Designing a minibinder against a DinB superfamily protein

The target is a DinB superfamily protein from Bacteroidota.

Target sequence: MDNFFAELFERELLKLKDELNKFKDENNIWQAAAGITNTAGTLTLHLLGNLNFTIGTQLGQTGYVRNREQEFSLTGVPRETLVADIEKTIEVIRFSFETVDRARLDEPYTLDFVGPKSTGWYLTFFYGHFTYHMGQINYLRRILEAD

Starting binder sequence: GKEELEAEIEELLKIVFALQAEIAKQGPQPEVGRETRARVAQLEVAYGMAKMDDPLEEAIELLKQLIVAQRELLQMLEEASN

Predicted starting complex, target first:
């Protein structure tokens, strides 16, 4: 196993797809819970924009141009579109990690917003960020669809 | 506005990076300031999360806390070297 991270990100994206498909009422993907600003749909767009930029652009050279403002302003994107975008992001993950071997993980990452750190450090950080929001999406679904 | 907050973040990061370099110059002293070192690492992650997700004002507050913790760690390391 030359690159553990590709497996981890693909697993999380498959979990996100499964989570969205568990919504009994598709409209709840775009509903806020009391006291919560972001919806499951917004968080999904945020997570996909994040990985397409931090992995796609940075490691895979995909040319993806992030629009973070749009991630938080779009609403009502159909579930099937979100699911298709998740599947496209899985392909971006697979492609982007084709040239990322173990030695690359010890090299400086291309972004330094938390300071100069290794690629492995930033990939770990982005994985934690993804999992954090996965927990939020799971709880939003359970709260909004509680009987 | 946003441009002023981003500029403040860049100035605070210059301080953070300088302190990272000064701490690194103290050499490997893993037992000195162990709790403060863990606090520094925690604040780095918290800042990163806030920069990605939260209003820039929160990211700025976390950078200020990071600088305080880094200065405390550097002081402990310098004192242990004497």
């Amino acid at each position: 196993m030359d690159n553990f991270f590709a497996e981890l990100f693909e697993r999380e994206l498959l979990k996100l797809k499964d989570e969205l498909n568990k919504f009994k009422d598709e409209n709840n993907i775009w509903q806020a819970a009391a006291g919560i600003t972001n919806t499951a749909g917004t968080l999904t767009l945020h997570l996909l924009g994040n990985l397409n930029f931090t992995i796609g652009t940075q490691l895979g050279q995909t040319g993806y141009v992030r629009n973070r403002e749009q991630e938080f302003s779009l609403t009502g994107v159909p579930r099937e579109t979100l699911v298709a975008d998740i599947e496209k992001t899985i392909e971006v993950i697979r492609f982007s990690f084709e040239t990322v071997d173990r030695a690359r993980l010890d090299e400086p990452y291309t972004l330094d917003f938390v300071g100069p750190k290794s690629t492995g450090w930033y990939l770990t950080f982005f994985y934690g960020h993804f999992t954090y929001h996965m927990g939020q999406i799971n709880y939003l679904r359970r709260i909004l669809e509680a009987d | 506005g946003k441009e002023e907050l981003e500029a403040e973040i860049e100035e605070l990061l210059k301080i953070v990076f300088a302190l990272q370099a000064e701490i690194a110059k103290q050499g490997p002293q893993p037992e000195v300031g162990r709790e403060t070192r863990a606090r520094v690492a925690q604040l780095e992650v918290a800042y990163g999360m806030a920069k990605m997700d939260d209003p820039l004002e929160e990211a700025i507050e976390l950078l200020k806390q990071l600088i305080v913790a880094q200065r405390e760690l550097l002081q402990m390391l310098e004192e242990a070297s004497n």

Nothing here rests on a binding measurement, since every structure and every effect is a computed prediction.

Round 1 makes the mutation F17H in the binder's first helix, where Phe17 rests against Gly115 and Pro116 of a target loop. Predicted binding is weaker. The variant has no reliable docked position, so its contacts cannot be read. Histidine is smaller and more polar than phenylalanine and may cover this loop less well in the starting design, which remains the parent, the design on which the next mutation is made.

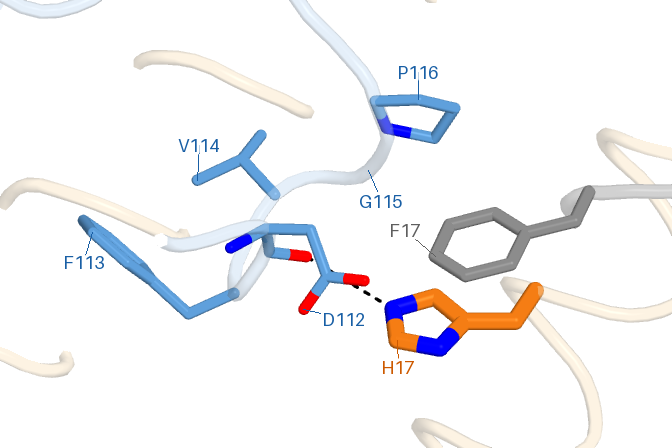
F17H beside target residues Asp112 to Pro116, with the old side chain in gray, the new one in orange and the target's residues in blue. Here and below, any dashes link polar atoms that lie close in one sampled model; some don't hold up in repeat predictions, and the text doesn't count them.

Round 2 tests E44V in the second helix. Binder Glu44 lies against the target's Val114 and forms a salt bridge with its Lys117. The predicted effect is negative, and the mutation is dropped. Valine still touches Val114 and also reaches target Trp121, but it cannot pair with a lysine. The added nonpolar contact apparently does not repay the loss of the charge pair.

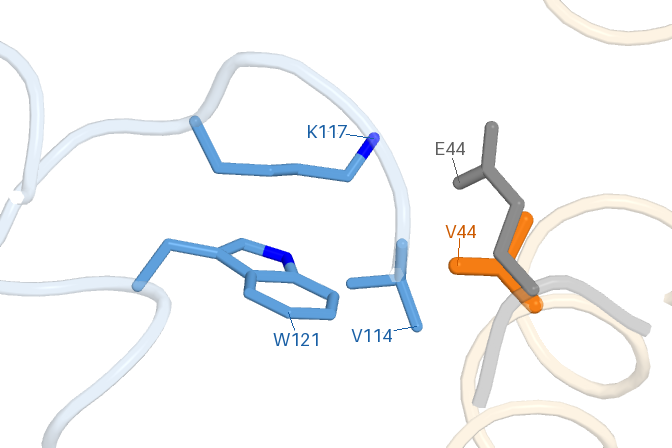
E44V with target residues Val114, Lys117 and Trp121.

Round 3 moves one position along with V45N, replacing a binder valine that sits against target Phe125. Binding is predicted to be weaker, so Val45 stays. No dependable complex emerges for the variant. A likely explanation is that asparagine's amide needs hydrogen-bond partners and makes a poorer neighbor for a phenyl ring than valine's methyl groups do.

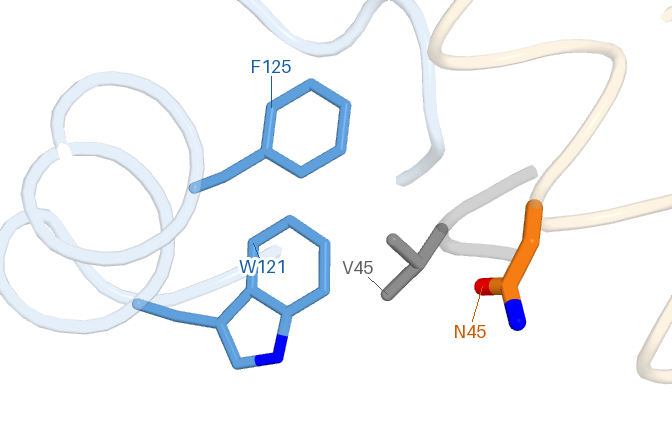
V45N with target residues Trp121 and Phe125.

In round 4 the mutation is R37Q, at a second-helix arginine with no lasting contact to the target. Predicted binding is essentially unchanged, and the parent is kept. The glutamine makes no lasting contact either, which suggests that the charge at this position matters little to the interface.

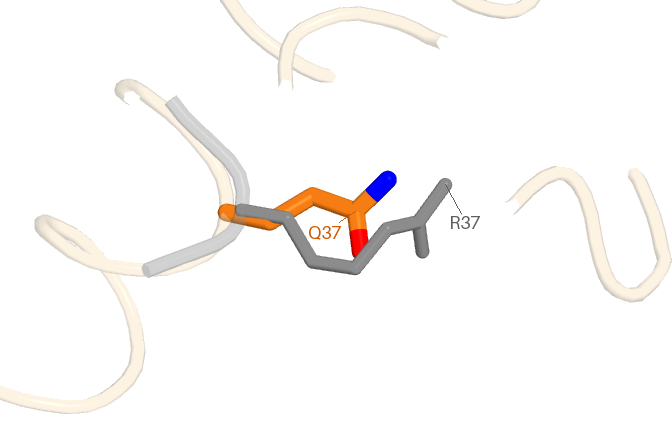
R37Q, with no target residue near enough to be drawn.

Round 5 introduces G48W. Gly48, in the binder's second helix, only grazes target Phe113, Val114 and Phe125. The predicted effect is strongly negative, and the glycine is retained. The variant cannot be placed on the target with confidence. Glycine probably lets the helix approach these residues closely, leaving no room for an indole ring. A residue that makes little contact can still matter for the space it leaves.

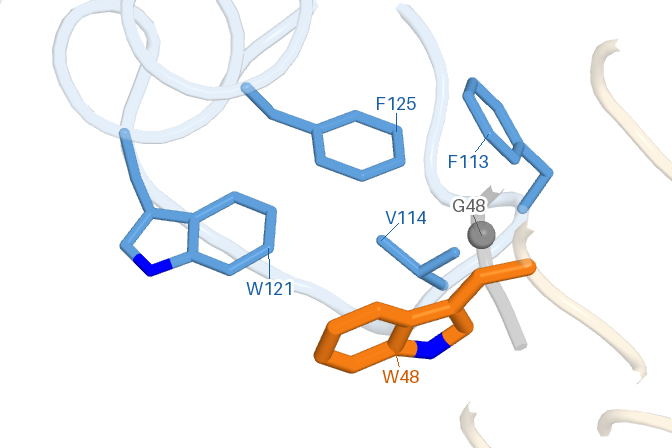
G48W with target residues Phe113, Val114, Trp121 and Phe125.

Round 6 tries P55Q in the binder loop after the second helix, where the proline has no regular partner on the target. Predicted binding is stronger, and this variant becomes the parent. Gln55 does not engage the target itself, but its neighbor Asp54 gains a salt bridge with target Arg68. Proline restricts the backbone, so removing it may let the loop turn the aspartate toward the arginine.

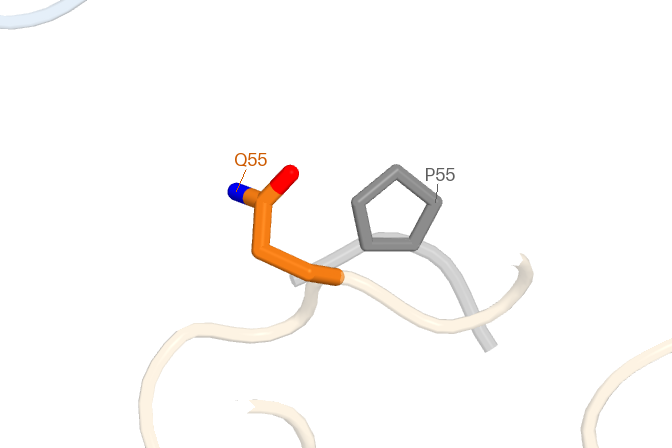
P55Q, with no target residue within drawing range.

Round 7 combines two mutations, I9V/K51Y. Ile9 in the first helix has no persistent target contact, and Lys51 in the second only brushes target Arg68. Together they have a positive predicted effect, and both pass into the new parent. Val9 stays out of the interface, while Tyr51 lies against target Phe113 and makes a backbone hydrogen bond to Arg68. Binder Tyr47 also regains contacts it had in the starting design, a hydrogen bond to the Phe113 backbone and packing against Val114. Trading a positive charge near an arginine for a ring beside a phenylalanine makes chemical sense, but this round cannot divide the credit between the mutations.

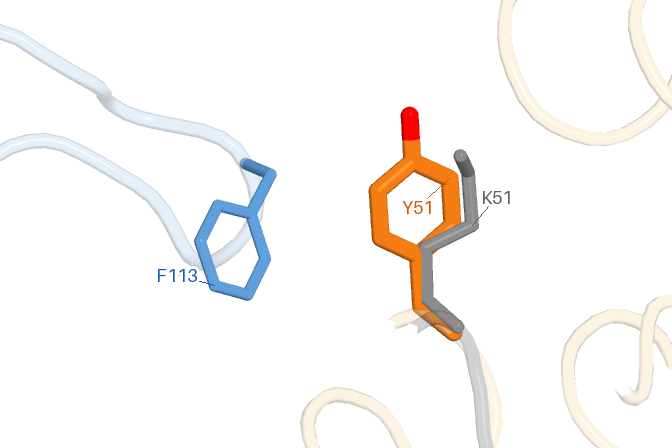
K51Y with target residue Phe113.

Round 8 examines D53S. Binder Asp53, at the end of the second helix, hydrogen-bonds to the target's His46, His129 and His133. Predicted binding is much weaker, and the parent stands. Ser53 only skims His129, Tyr132 and His133. Binder Met52 picks up a backbone hydrogen bond to His46, but Tyr47 loses its bond to the Phe113 backbone. A short, neutral hydroxyl seems unable to replace a carboxylate that can engage a whole histidine cluster.

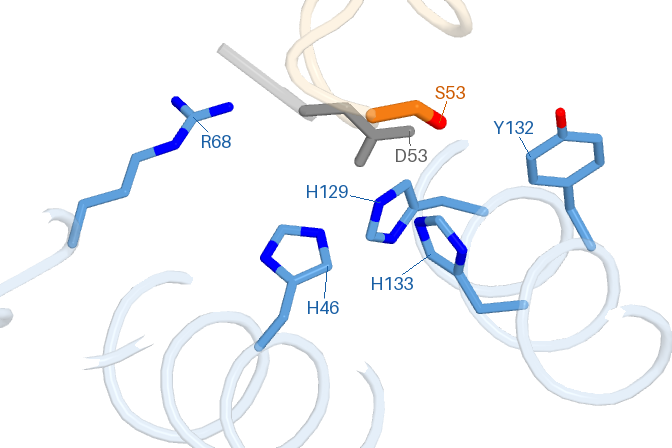
D53S with target residues His46, Arg68, His129, Tyr132 and His133.

Round 9 changes adjacent binder residues with Y51V/M52D. Both make backbone hydrogen bonds to target Arg68 in the parent. Tyr51 also contacts Phe113, and Met52 nestles among the target's Phe113, Phe125, Phe126 and His129. The pair has a strongly negative predicted effect and is discarded. The modelling finds no trustworthy binding arrangement. Losing the tyrosine ring could be responsible, as could putting a short, charged side chain among aromatic residues, and the two cannot be separated here.

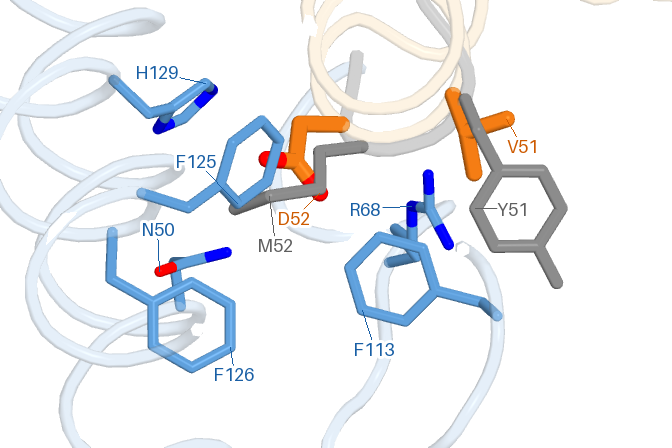
Y51V/M52D laid onto the parent's pose, with target residues Asn50, Arg68, Phe113, Phe125, Phe126 and His129.

Round 10 applies F17H to the current parent, in which binder Phe17 touches target Gly115. Predicted binding is about the same, and phenylalanine stays. His17 contacts Gly115 and Asp112 and hydrogen-bonds to the Asp112 backbone, while binder Leu13 comes against target Phe113. These contacts may make up for the lost phenyl ring. The same mutation is unfavorable in round 1, so its effect depends on the rest of the binder; perhaps the changes since then hold the complex steady enough for histidine to find a partner.

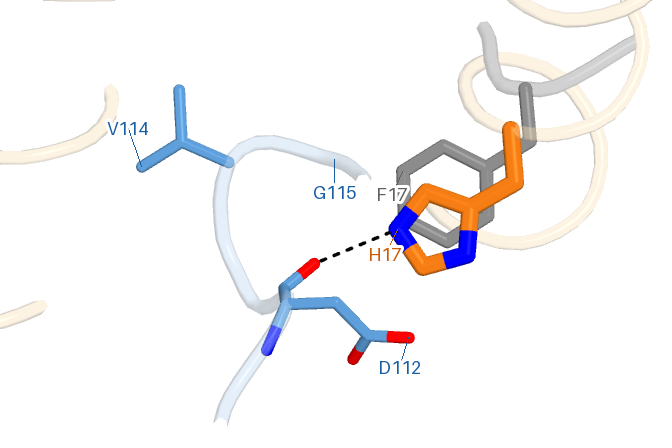
F17H with target residues Asp112, Val114 and Gly115.

Round 11 tests E44F, at the binder glutamate that contacts target Val114 and pairs with Lys117. The result is weaker predicted binding, and Glu44 is kept. Phenylalanine maintains the Val114 contact, but the salt bridge is gone and binder Tyr47 no longer packs against Val114. As with valine, nonpolar surface seems a poor exchange for the negative charge.

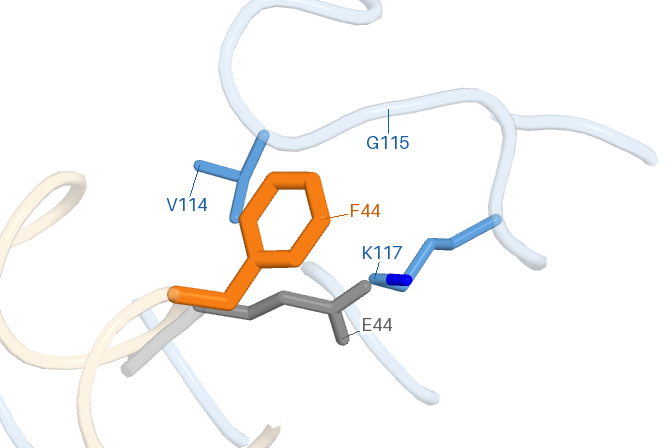
E44F with target residues Val114, Gly115 and Lys117.

Round 12 makes M52E alone, replacing the binder methionine that lies among target Phe113, Phe125, Phe126 and His129. The predicted effect is roughly neutral, so the parent does not change. Glu52 keeps the backbone hydrogen bond to Arg68 and the contact with His129, but leaves the phenylalanines. It now touches target His46, hydrogen-bonds to Asn50 and forms salt bridges with Arg66 and Arg68. The position evidently has both an aromatic and a polar surface within reach, and they appear to be worth about the same. This also warns against blaming round 9 on negative charge alone, although the shorter aspartate might not reach the same partners.

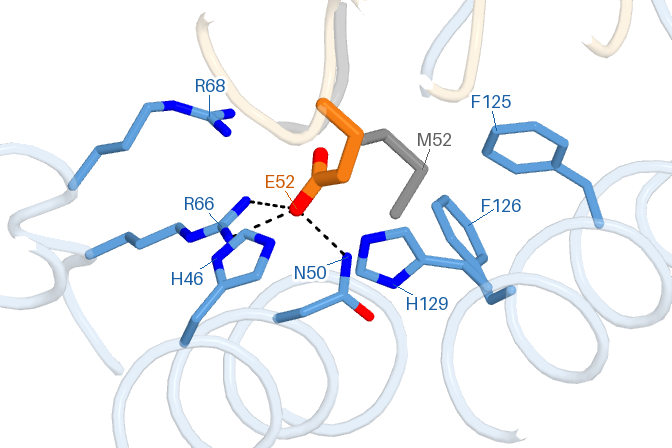
M52E with target residues His46, Asn50, Arg66, Arg68, Phe125, Phe126 and His129.

Round 13 uses Y51G to remove the binder ring that lies against target Phe113. Predicted binding is weaker, and the tyrosine remains. Gly51 preserves the backbone hydrogen bond to Arg68, which needs no side chain, but loses the Phe113 contact. Binder Tyr47 also loses its hydrogen bond to the Phe113 backbone, while Val45 gains contact with target Trp121. The result supports a contribution from the tyrosine side chain, though glycine may also loosen the helix.

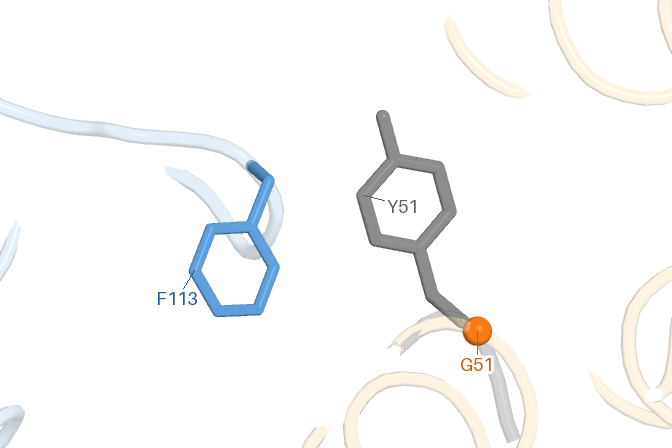
Y51G with target residue Phe113.

Round 14 pairs E44M/D53T. In the parent, Glu44 meets target Val114 and Lys117, and Asp53 bonds to target His46, His129 and His133. Binding is predicted to be much weaker, and neither mutation is carried forward. The variant has no well-defined position on the target. Each mutation removes a carboxylate at a site where single replacements are unfavorable, so both may contribute, in unknown shares.

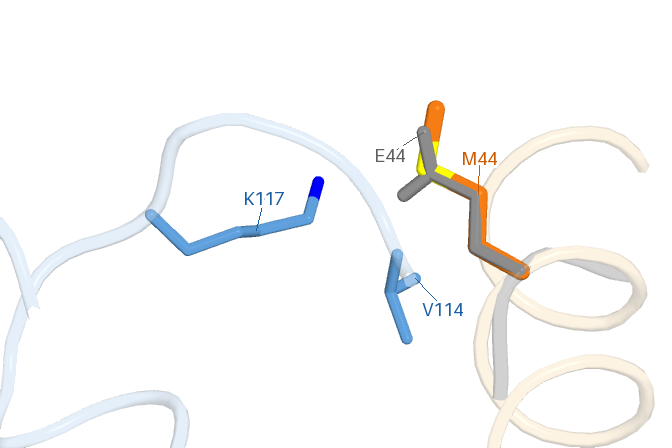
E44M in the double variant laid onto the parent's pose, with target residues Val114 and Lys117.

Round 15 tries E44R, reversing the charge of the binder residue paired with target Lys117. The predicted effect is strongly negative, and the parent is retained. Arg44 puts a positive charge close to the lysine. Valine and phenylalanine give up an attraction, whereas arginine probably adds a repulsion as well, which would explain its larger penalty.

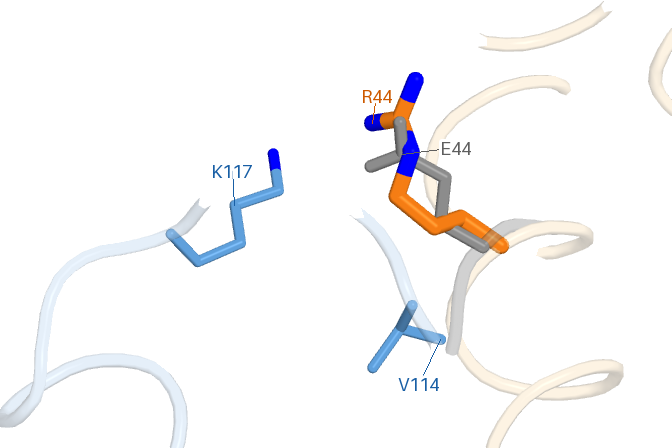
E44R with target residues Val114 and Lys117.

Round 16 tests M52L, again at the binder methionine surrounded by target Phe113, Phe125, Phe126 and His129. Predicted binding hardly changes, and Met52 stays in the parent. Leucine reproduces these contacts along with the backbone hydrogen bond to Arg68. The aromatic pocket seems to accept a nonpolar side chain of similar size, with no particular need for sulfur.

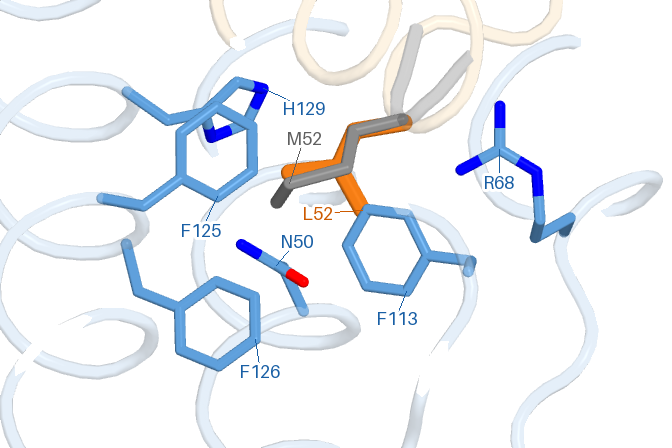
M52L with target residues Asn50, Arg68, Phe113, Phe125, Phe126 and His129.

Round 17 combines E11R/M52E. Glu11 in the first helix has no consistent target contact, while Met52 occupies the target's aromatic pocket. The predicted effect is close to neutral, and the pair is not adopted. Arg11 does not engage the target, and Glu52 again contacts His46, Asn50, Arg66, Arg68 and His129. Since M52E behaves the same way alone, the charge reversal at position 11 appears to add little.

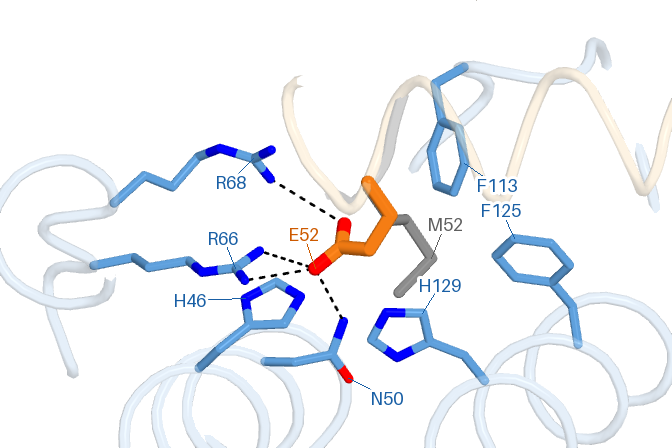
M52E in the double variant, with target residues His46, Asn50, Arg66, Arg68, Phe113, Phe125 and His129.

Round 18 makes L13A in the binder's first helix, where Leu13 has only a glancing contact with target Phe113. Predicted binding is stronger, and the mutation is kept. Ala13 has no stable target contact, but binder Phe17, one helical turn away, now packs against Phe113 and Val114, while Tyr47 loses its contact with Val114. Shortening the leucine may give the phenylalanine room to settle more fully onto the target loop.

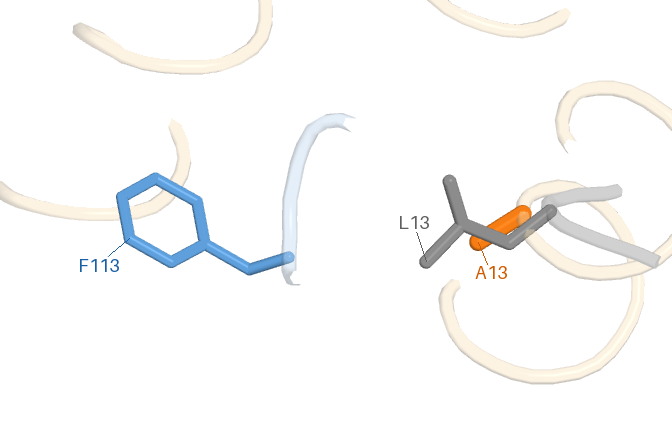
L13A with target residue Phe113.

This variant, carrying I9V/L13A/K51Y/P55Q, is the best design overall. Its predicted binding is much stronger than that of the starting design, and its interface is modelled with confidence.

Final binder sequence: GKEELEAEVEELAKIVFALQAEIAKQGPQPEVGRETRARVAQLEVAYGMAYMDDQLEEAIELLKQLIVAQRELLQMLEEASN

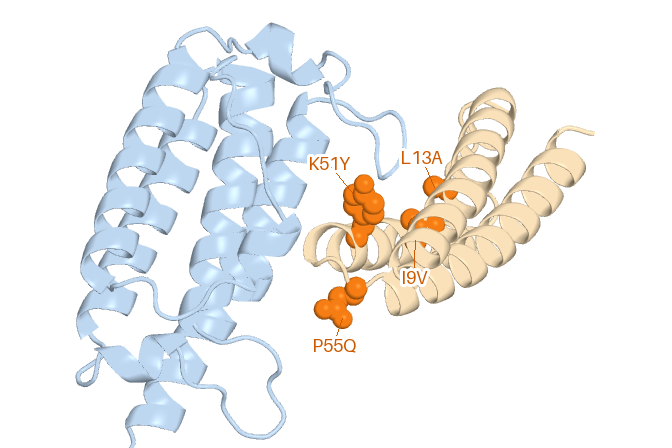
The whole final complex, with the target in pale blue, the binder in pale orange and the side chains that differ from the start as orange spheres.

For this target, the predictions favor a binder with a nonpolar contact surface flanked by well-placed carboxylates. Asp53 serves the target's His46, His129 and His133, Glu44 pairs with its Lys117, and Asp54 pairs with its Arg68, apparently helped by glutamine in place of proline at position 55. Binder Val45 and Met49 cover target Phe125, with Met49 also reaching His129 and Tyr132. Position 52 does about equally well with methionine or leucine in the aromatic pocket, or with glutamate turned toward target Arg66 and Arg68.

Along the target loop from Phe113 to Gly115, the predictions favor rings at binder positions 17 and 51 and a small residue at 13, while Gln20 hydrogen-bonds to the Val114 backbone in the final model. They argue against replacing Asp53 with serine, putting a nonpolar or especially a positive residue at 44, placing a polar amide at 45, stripping the side chain from 51, or crowding position 48 with a large ring.